Researcher: The target is an isochorismatase family protein from Actinomycetes.

Target sequence: MFDRILDPTGLSVRPTNVAVAARRVPSLAGARVGLLNNTKRNAAQLLTELGDLLRDRYGAVVTIQRTKPHVAFPVDEPMLKEIAAVSDVVITGVGDCGSCSASAAADGIAFERAGIPAAVIVSDAFEVTARAMAGVHGDESFELLLTPHPVAVLNAEQVAERATELVADVANRVCELAR

Starting minibinder sequence: GIKMKEITLKTKDGRELKGMIYKAGNGYAMFTLDDSSSFVLVSEDLTVSVEDDGKLYDVELTEESRKELEKVIKEL

In silico complex, binder last:
């Protein structure tokens, strides 16, 4: 139950339904981008393509990419801290199944609570499961970036096209003035 | 790291749910089924919801599985 708002970490227990969001960056020019790959098929390429587009169109710099050891589990604290230490914004995903969409939402909320704006990519068939996990963290209205299901079966050209369709939404999610 | 435990639960309608359970936050636990595609969400009051094809459905556990779940959650 809610009994400890004195926990200063923001990454630990959240005993209430209080949403916590990081401050958006004022610009993506020179912004450091972290990429968290959840190992879902095509997630690595999609995230890499998005990082390249943020560099080429917005002047951002990809500083780190990490891969979770398991698609279904949230990012562990050492990896979270490693990414957060060198990132102004994070892109993570892809939630293209029930457990991976739930863990992607948890990851995004963990980064936001660590002070890092996070763009979380989930396929539309699994919005409900990602939304359920966001609710578990007290943030049911957490903003997810939706893309048509499925992503896992796309070929490389289709994944690249998907990245071009998403990049403006990614920028708008993490940056105050990207619009 | 995340503290995780293996658990096997049986529902009253005869399903077996096997996977890894961990605390997900706000008094909830989640356990990811062995095939990684699906999960079970366990609320503070031990309401158990199984994910299937993007939707959550409440299930009733056998008495033995409910007791095992309660024990395992205390150890997380």

Modeller: All structures here are predicted, and every outcome is computed from them rather than measured.

Researcher: Binder Y22, on strand 2, rests against target F73 and P74. What does Y22I do?

Modeller: The modelled interaction gets stronger, and this variant becomes the baseline, the design that further substitutions build on. I22 keeps only target P74. The binder shifts, bringing its F31 against target A72, P74 and S99 while giving up hydrogen bonds to target V136 and H137. The gain may come from this repositioning more than from isoleucine itself.

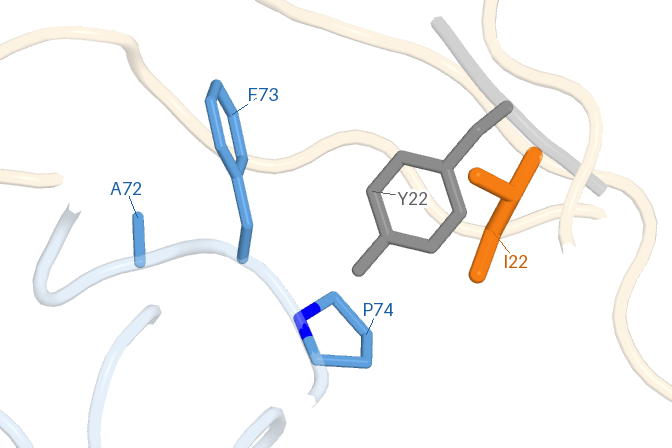
Y22I near target A72, F73 and P74, with the old side chain gray, the new one orange and target residues blue. Only one of the repeated predictions is pictured each time, with dashes for its possible hydrogen bonds; the text goes by what most predictions agree on, which may be fewer bonds.

Researcher: Binder G27, on strand 3, only grazes target V136. How does G27Y fare?

Modeller: It scores far below the baseline, and the binder cannot be placed reliably. Tyrosine may be too bulky here, or the backbone may need glycine's flexibility.

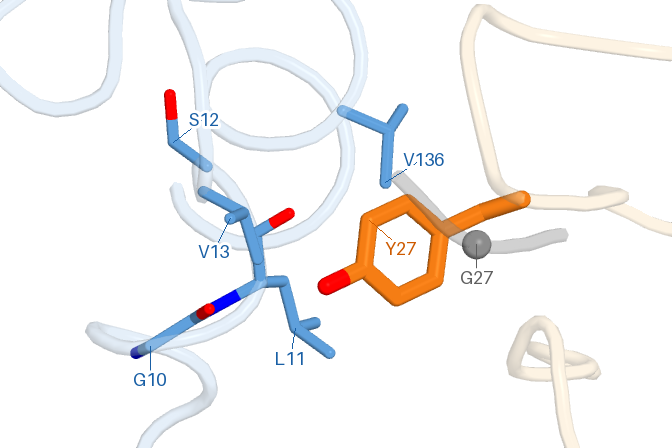
G27Y with target L11, S12, V13 and V136.

Researcher: On strand 5, binder E51 lies against target G98 and T129. What about E51R?

Modeller: That variant is predicted to bind much more weakly. There is no trustworthy pose to inspect, but a longer side chain of opposite charge plausibly fits this spot poorly.

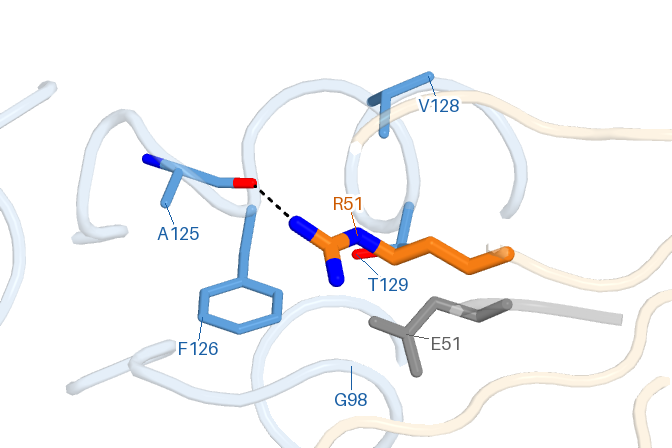
E51R with target G98, F126 and T129.

Researcher: Binder L56, on strand 6, just brushes target V128 and A132. What happens with L56Y?

Modeller: The modelled interaction gets weaker, so leucine stays. Y56 hydrogen-bonds to target T129, but the binder moves: its M4, L41 and E51 lose touch with target F73, V136 and T129, respectively. Accommodating the ring seems to cost more than the new contacts return.

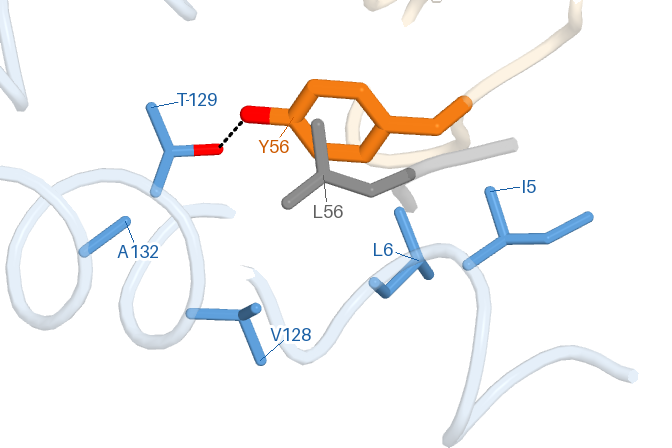
L56Y with target V128, T129 and A132.

Researcher: Binder A24, on strand 2, has only glancing contact with target V136 and H137. And A24F?

Modeller: It scores far below the baseline and yields no dependable arrangement of the complex. A phenyl ring probably needs more room than this position offers.

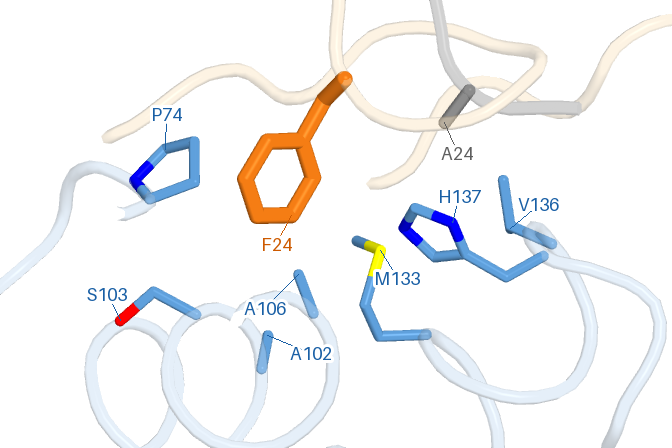
A24F with target P74, M133, V136 and H137.

Researcher: Binder F39, on strand 4, sits against target G98, S99, A102 and M133. How does F39D compare?

Modeller: Predicted binding is much weaker, and the binder's placement becomes uncertain. Aspartate likely removes a broad nonpolar contact and puts a charge where water has little access.

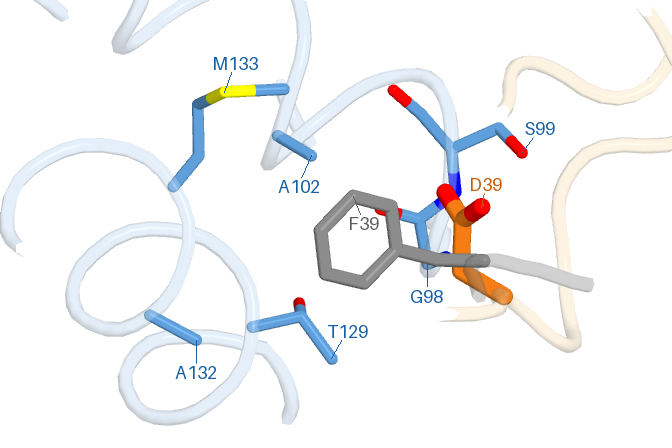
F39D laid onto the earlier design's pose, with target G98, S99, A102 and M133.

Researcher: Binder G25, in a loop, scarcely reaches target V136. What does G25D do?

Modeller: It scores above the baseline and is carried forward. D25 forms a salt bridge with target R113, lies against target H137 and makes a backbone-to-backbone hydrogen bond with target V136. Binder N26 also settles against that valine. The charge pairing probably helps anchor the loop.

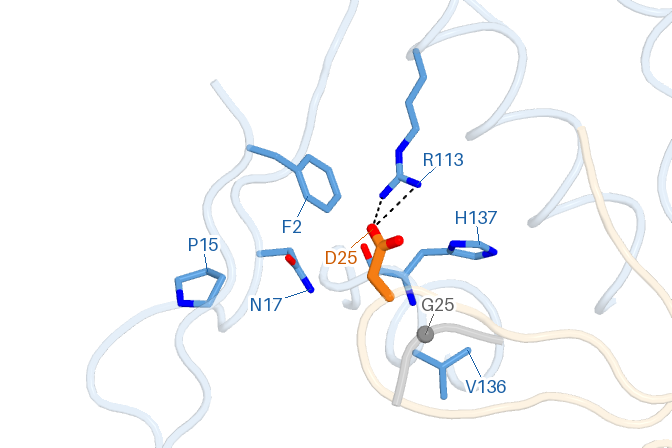
G25D with target R113, V136 and H137.

Researcher: Binder F31, on strand 3, now touches target F73, P74, S99, A102, S103 and M133. What comes of F31S?

Modeller: The variant is predicted to bind more weakly. S31 hydrogen-bonds to the backbone of target A72, but the ring's packing disappears, as does binder S38's backbone bond to target S99. A small polar group apparently cannot replace a ring that fills this space.

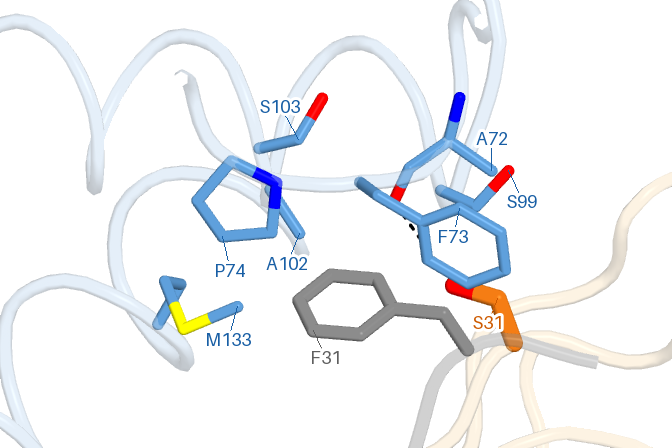
F31S with target A72, F73, P74, S99 and M133.

Researcher: Binder S36 is a loop residue with no consistent target contact. What about S36D?

Modeller: The modelled interaction gets stronger, so D36 joins I22 and D25 in the baseline. Aspartate has no consistent partner on the target either, and the contacts do not explain the gain.

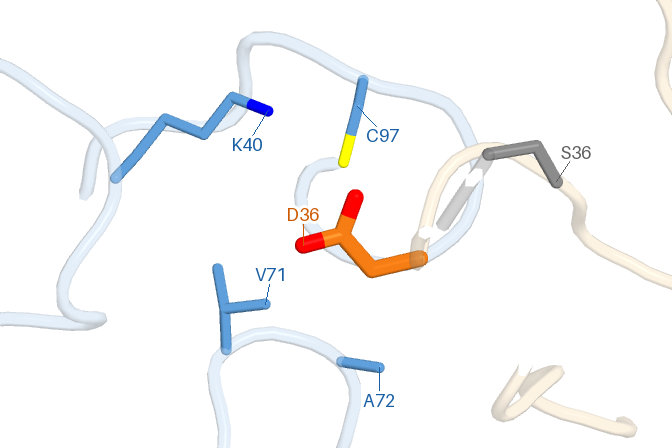
S36D, with the old binder laid onto the new pose, near target K40, V71, A72 and C97.

Researcher: In the same loop, binder S38 hydrogen-bonds through its backbone to target S99. How does S38T do?

Modeller: It scores about level with the baseline, which keeps serine. T38 makes the same bond, though binder T32 loses its backbone bond to target S99. A contact made by the main chain can plausibly tolerate an added methyl group.

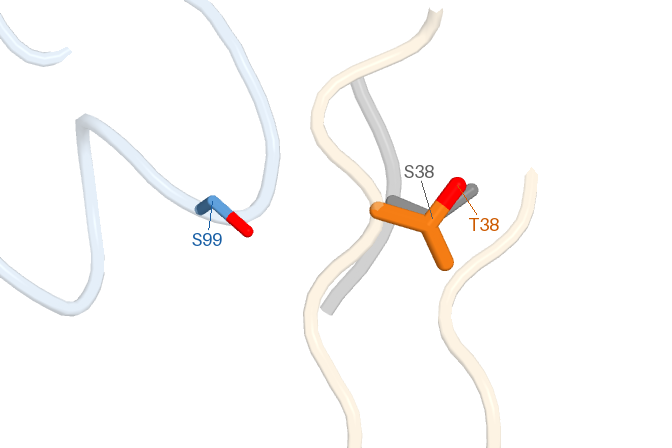
S38T with target S99.

Researcher: Binder I22 now only skims target P74 and M133. What happens with I22Y?

Modeller: This variant is predicted to bind more tightly and becomes the baseline. Y22 rests on target P74 and H137 and hydrogen-bonds to the histidine. Binder D25, N26 and L41 gain contacts with target G138, G135 and A132, respectively, while some contacts with target S99 and A102 go.

This reverses the earlier Y22I, yet each direction scores above its own baseline. The surroundings probably decide: with the pose shifted and binder D25 present, tyrosine reaches a histidine it does not touch in the starting design.

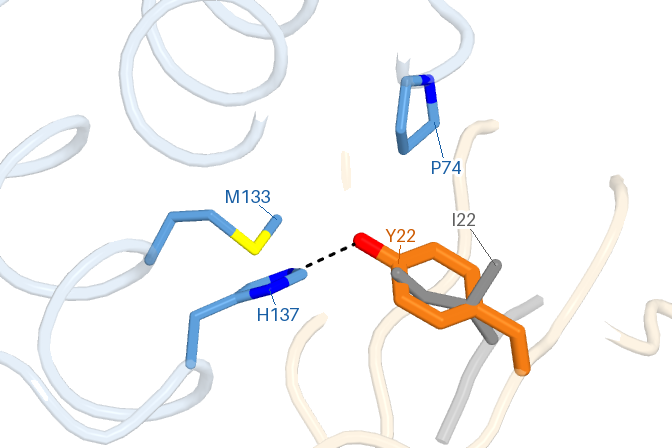
I22Y with target P74, M133 and H137.

Researcher: Binder E51 still contacts target G98 and T129. What does E51N give?

Modeller: A much weaker modelled interaction. N51 keeps target T129 but loses G98. Binder S37 also loses its backbone bond to target S99, and binder L56 leaves target T129. Taken with E51R, this suggests that glutamate's length, its charge or both matter, although no salt bridge is seen.

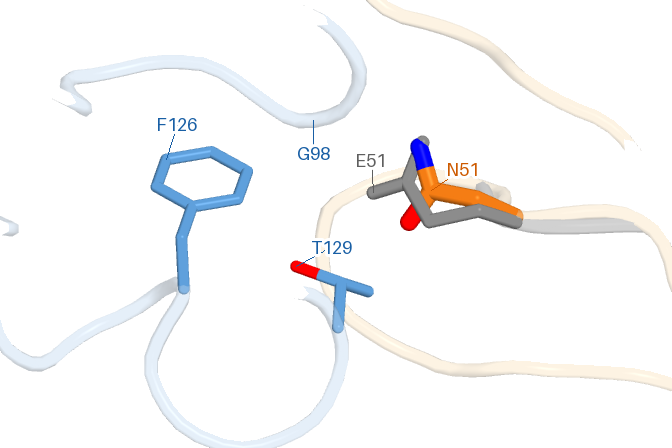
E51N with target G98, F126 and T129.

Researcher: Binder A24 now nestles against target V136 and H137. How does A24K fare?

Modeller: It scores far below the baseline, with no credible docked position. Like phenylalanine, lysine is probably too large, and burying its charge could add to the cost.

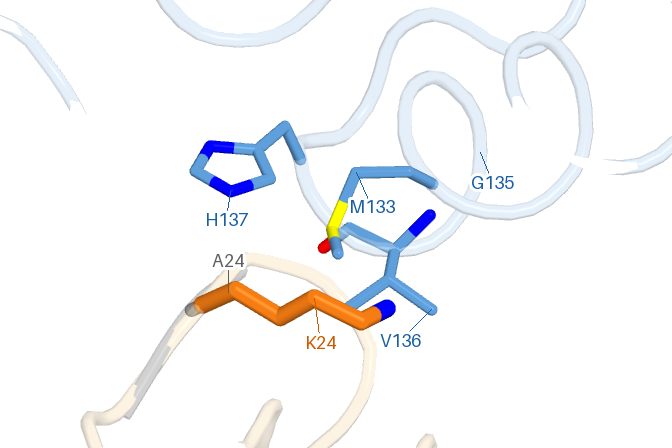
A24K laid onto the earlier design's pose, with target M133, V136 and H137.

Researcher: Binder Y22 touches target P74 and hydrogen-bonds to target H137. What about Y22L?

Modeller: Predicted binding is weaker, so tyrosine stays. L22 keeps target P74 but loses H137, and the neighbouring contacts that came with tyrosine disappear. Much like isoleucine in this setting, leucine seems to lack the reach and hydroxyl needed to engage the histidine.

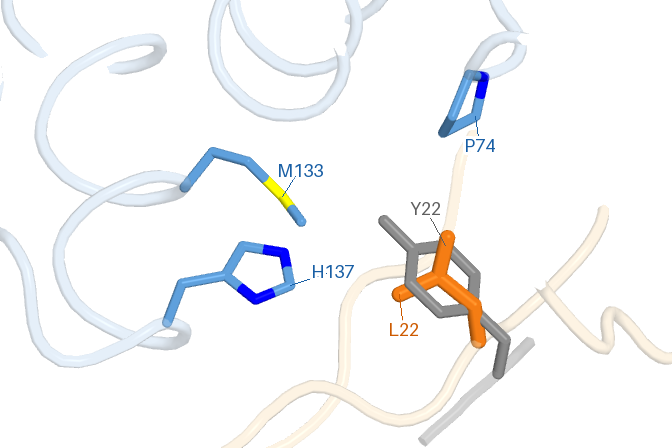
Y22L with target P74, M133 and H137.

Researcher: Back at binder A24, against target V136 and H137, how does A24L compare?

Modeller: The modelled interaction gets much weaker. L24 contacts target M133 and V136, but binder Y22 loses target H137, and binder D25 loses its backbone bond to target V136. Aromatic, charged and aliphatic replacements all score far below alanine, which points to size as the likely problem.

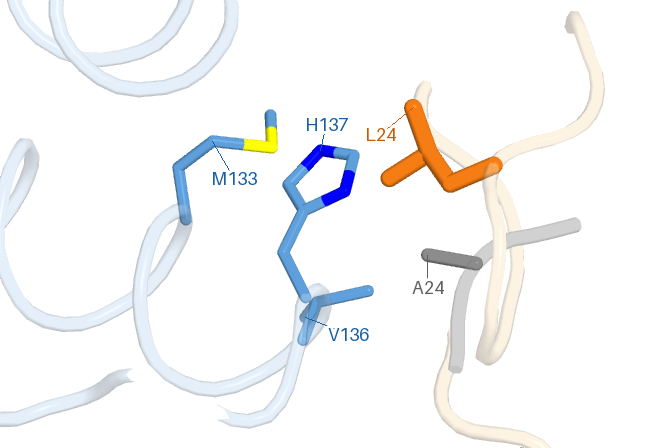
A24L with target M133, V136 and H137.

Researcher: Binder L33, in a loop, makes marginal contact with target F73. What does L33Y do?

Modeller: Predicted binding is essentially unchanged, and leucine is retained. Y33 leans on target F73 and binder F31 regains target A102, but binder I2 loses target P74. These changes may simply cancel.

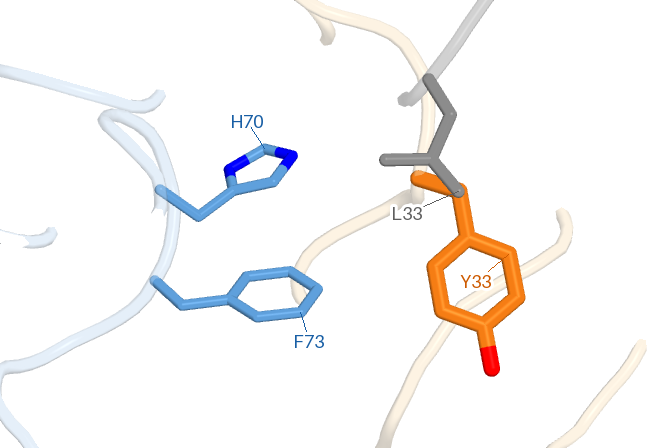
L33Y with target H70 and F73.

Researcher: Binder loop residue N26 hydrogen-bonds to the backbone of target G135, and meets target V136 through packing and a backbone bond. And N26I?

Modeller: It scores below the baseline. I26 keeps the contacts with target V136 and adds G138, but the bond to target G135 is gone, as is binder S37's bond to target S99. Asparagine's amide likely helps position the loop in a way a nonpolar side chain cannot.

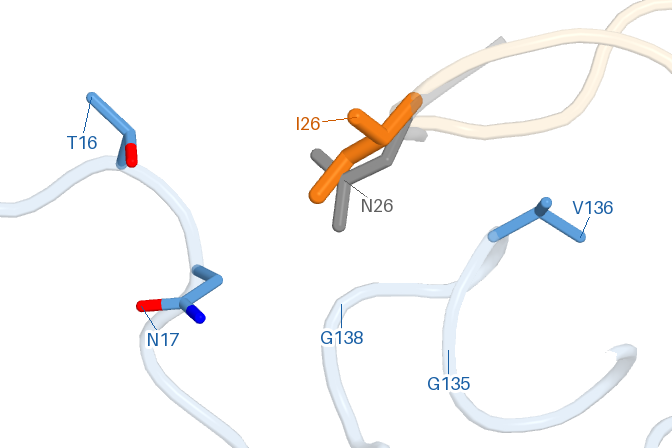
N26I with target G135, V136 and G138.

Researcher: Binder loop residue S37 touches target C97 and pairs backbone to backbone with target S99. What happens with S37V?

Modeller: The variant is predicted to bind more weakly, so serine stays. V37 holds no lasting contact with the target. Its branched side chain may alter the loop's shape enough to break even a main-chain bond.

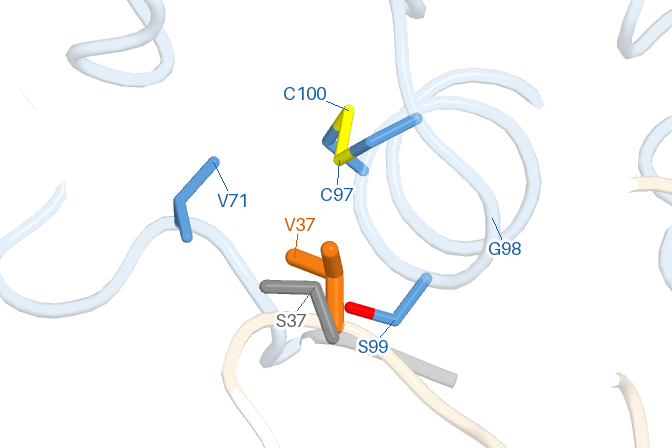
S37V with target C97, G98 and S99.

Researcher: Which design is best overall?

Modeller: The one carrying G25D+S36D, with binder position 22 back at tyrosine. It scores far above the starting design, and its interface is predicted with confidence.

Final sequence: GIKMKEITLKTKDGRELKGMIYKADNGYAMFTLDDDSSFVLVSEDLTVSVEDDGKLYDVELTEESRKELEKVIKEL

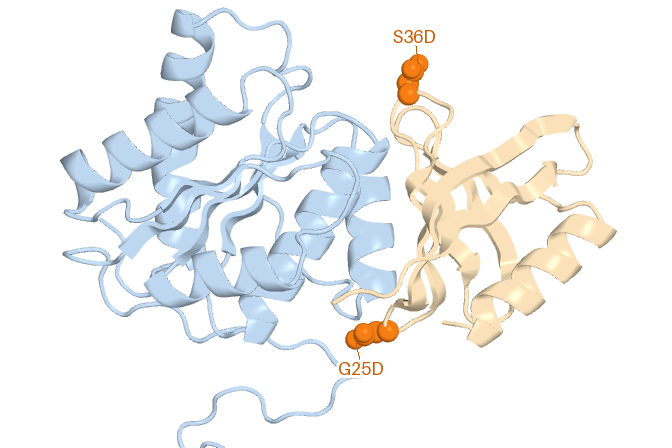
The final complex, with the target pale blue, the binder pale orange and side chains that differ from the start as orange spheres.

Researcher: What does this target want from a binder?

Modeller: The predictions favor an aromatic centre on the binder's strands. Binder F31 covers target A72, F73 and P74 and reaches S99, S103 and M133, while binder F39 covers target G98, A102, T129 and M133. Binder A29 and L41 add nonpolar contact around that methionine.

Beside this centre, they favor a close fit to the target stretch from G135 to G138. On the binder, that means a small alanine at 24, an aspartate at 25 to pair with target R113, an asparagine at 26 to bond to the target backbone, and glycine at 27. With that loop in place, tyrosine is preferred at 22, spanning target P74 and H137.

Near target C97 to S99, they favor serine at binder position 37 and glutamate at 51. Aspartate at 36 is also preferred, for no reason visible in the contacts. Binder positions 33 and 38 tolerate the substitutions tried.

They disfavor extra bulk at binder positions 24, 27 and 56, small polar or charged replacements for the central phenylalanines, branched nonpolar residues at 26 and 37, and arginine or asparagine at 51. As F31S and L56Y suggest, a new hydrogen bond need not improve predicted binding when it comes at the expense of existing packing.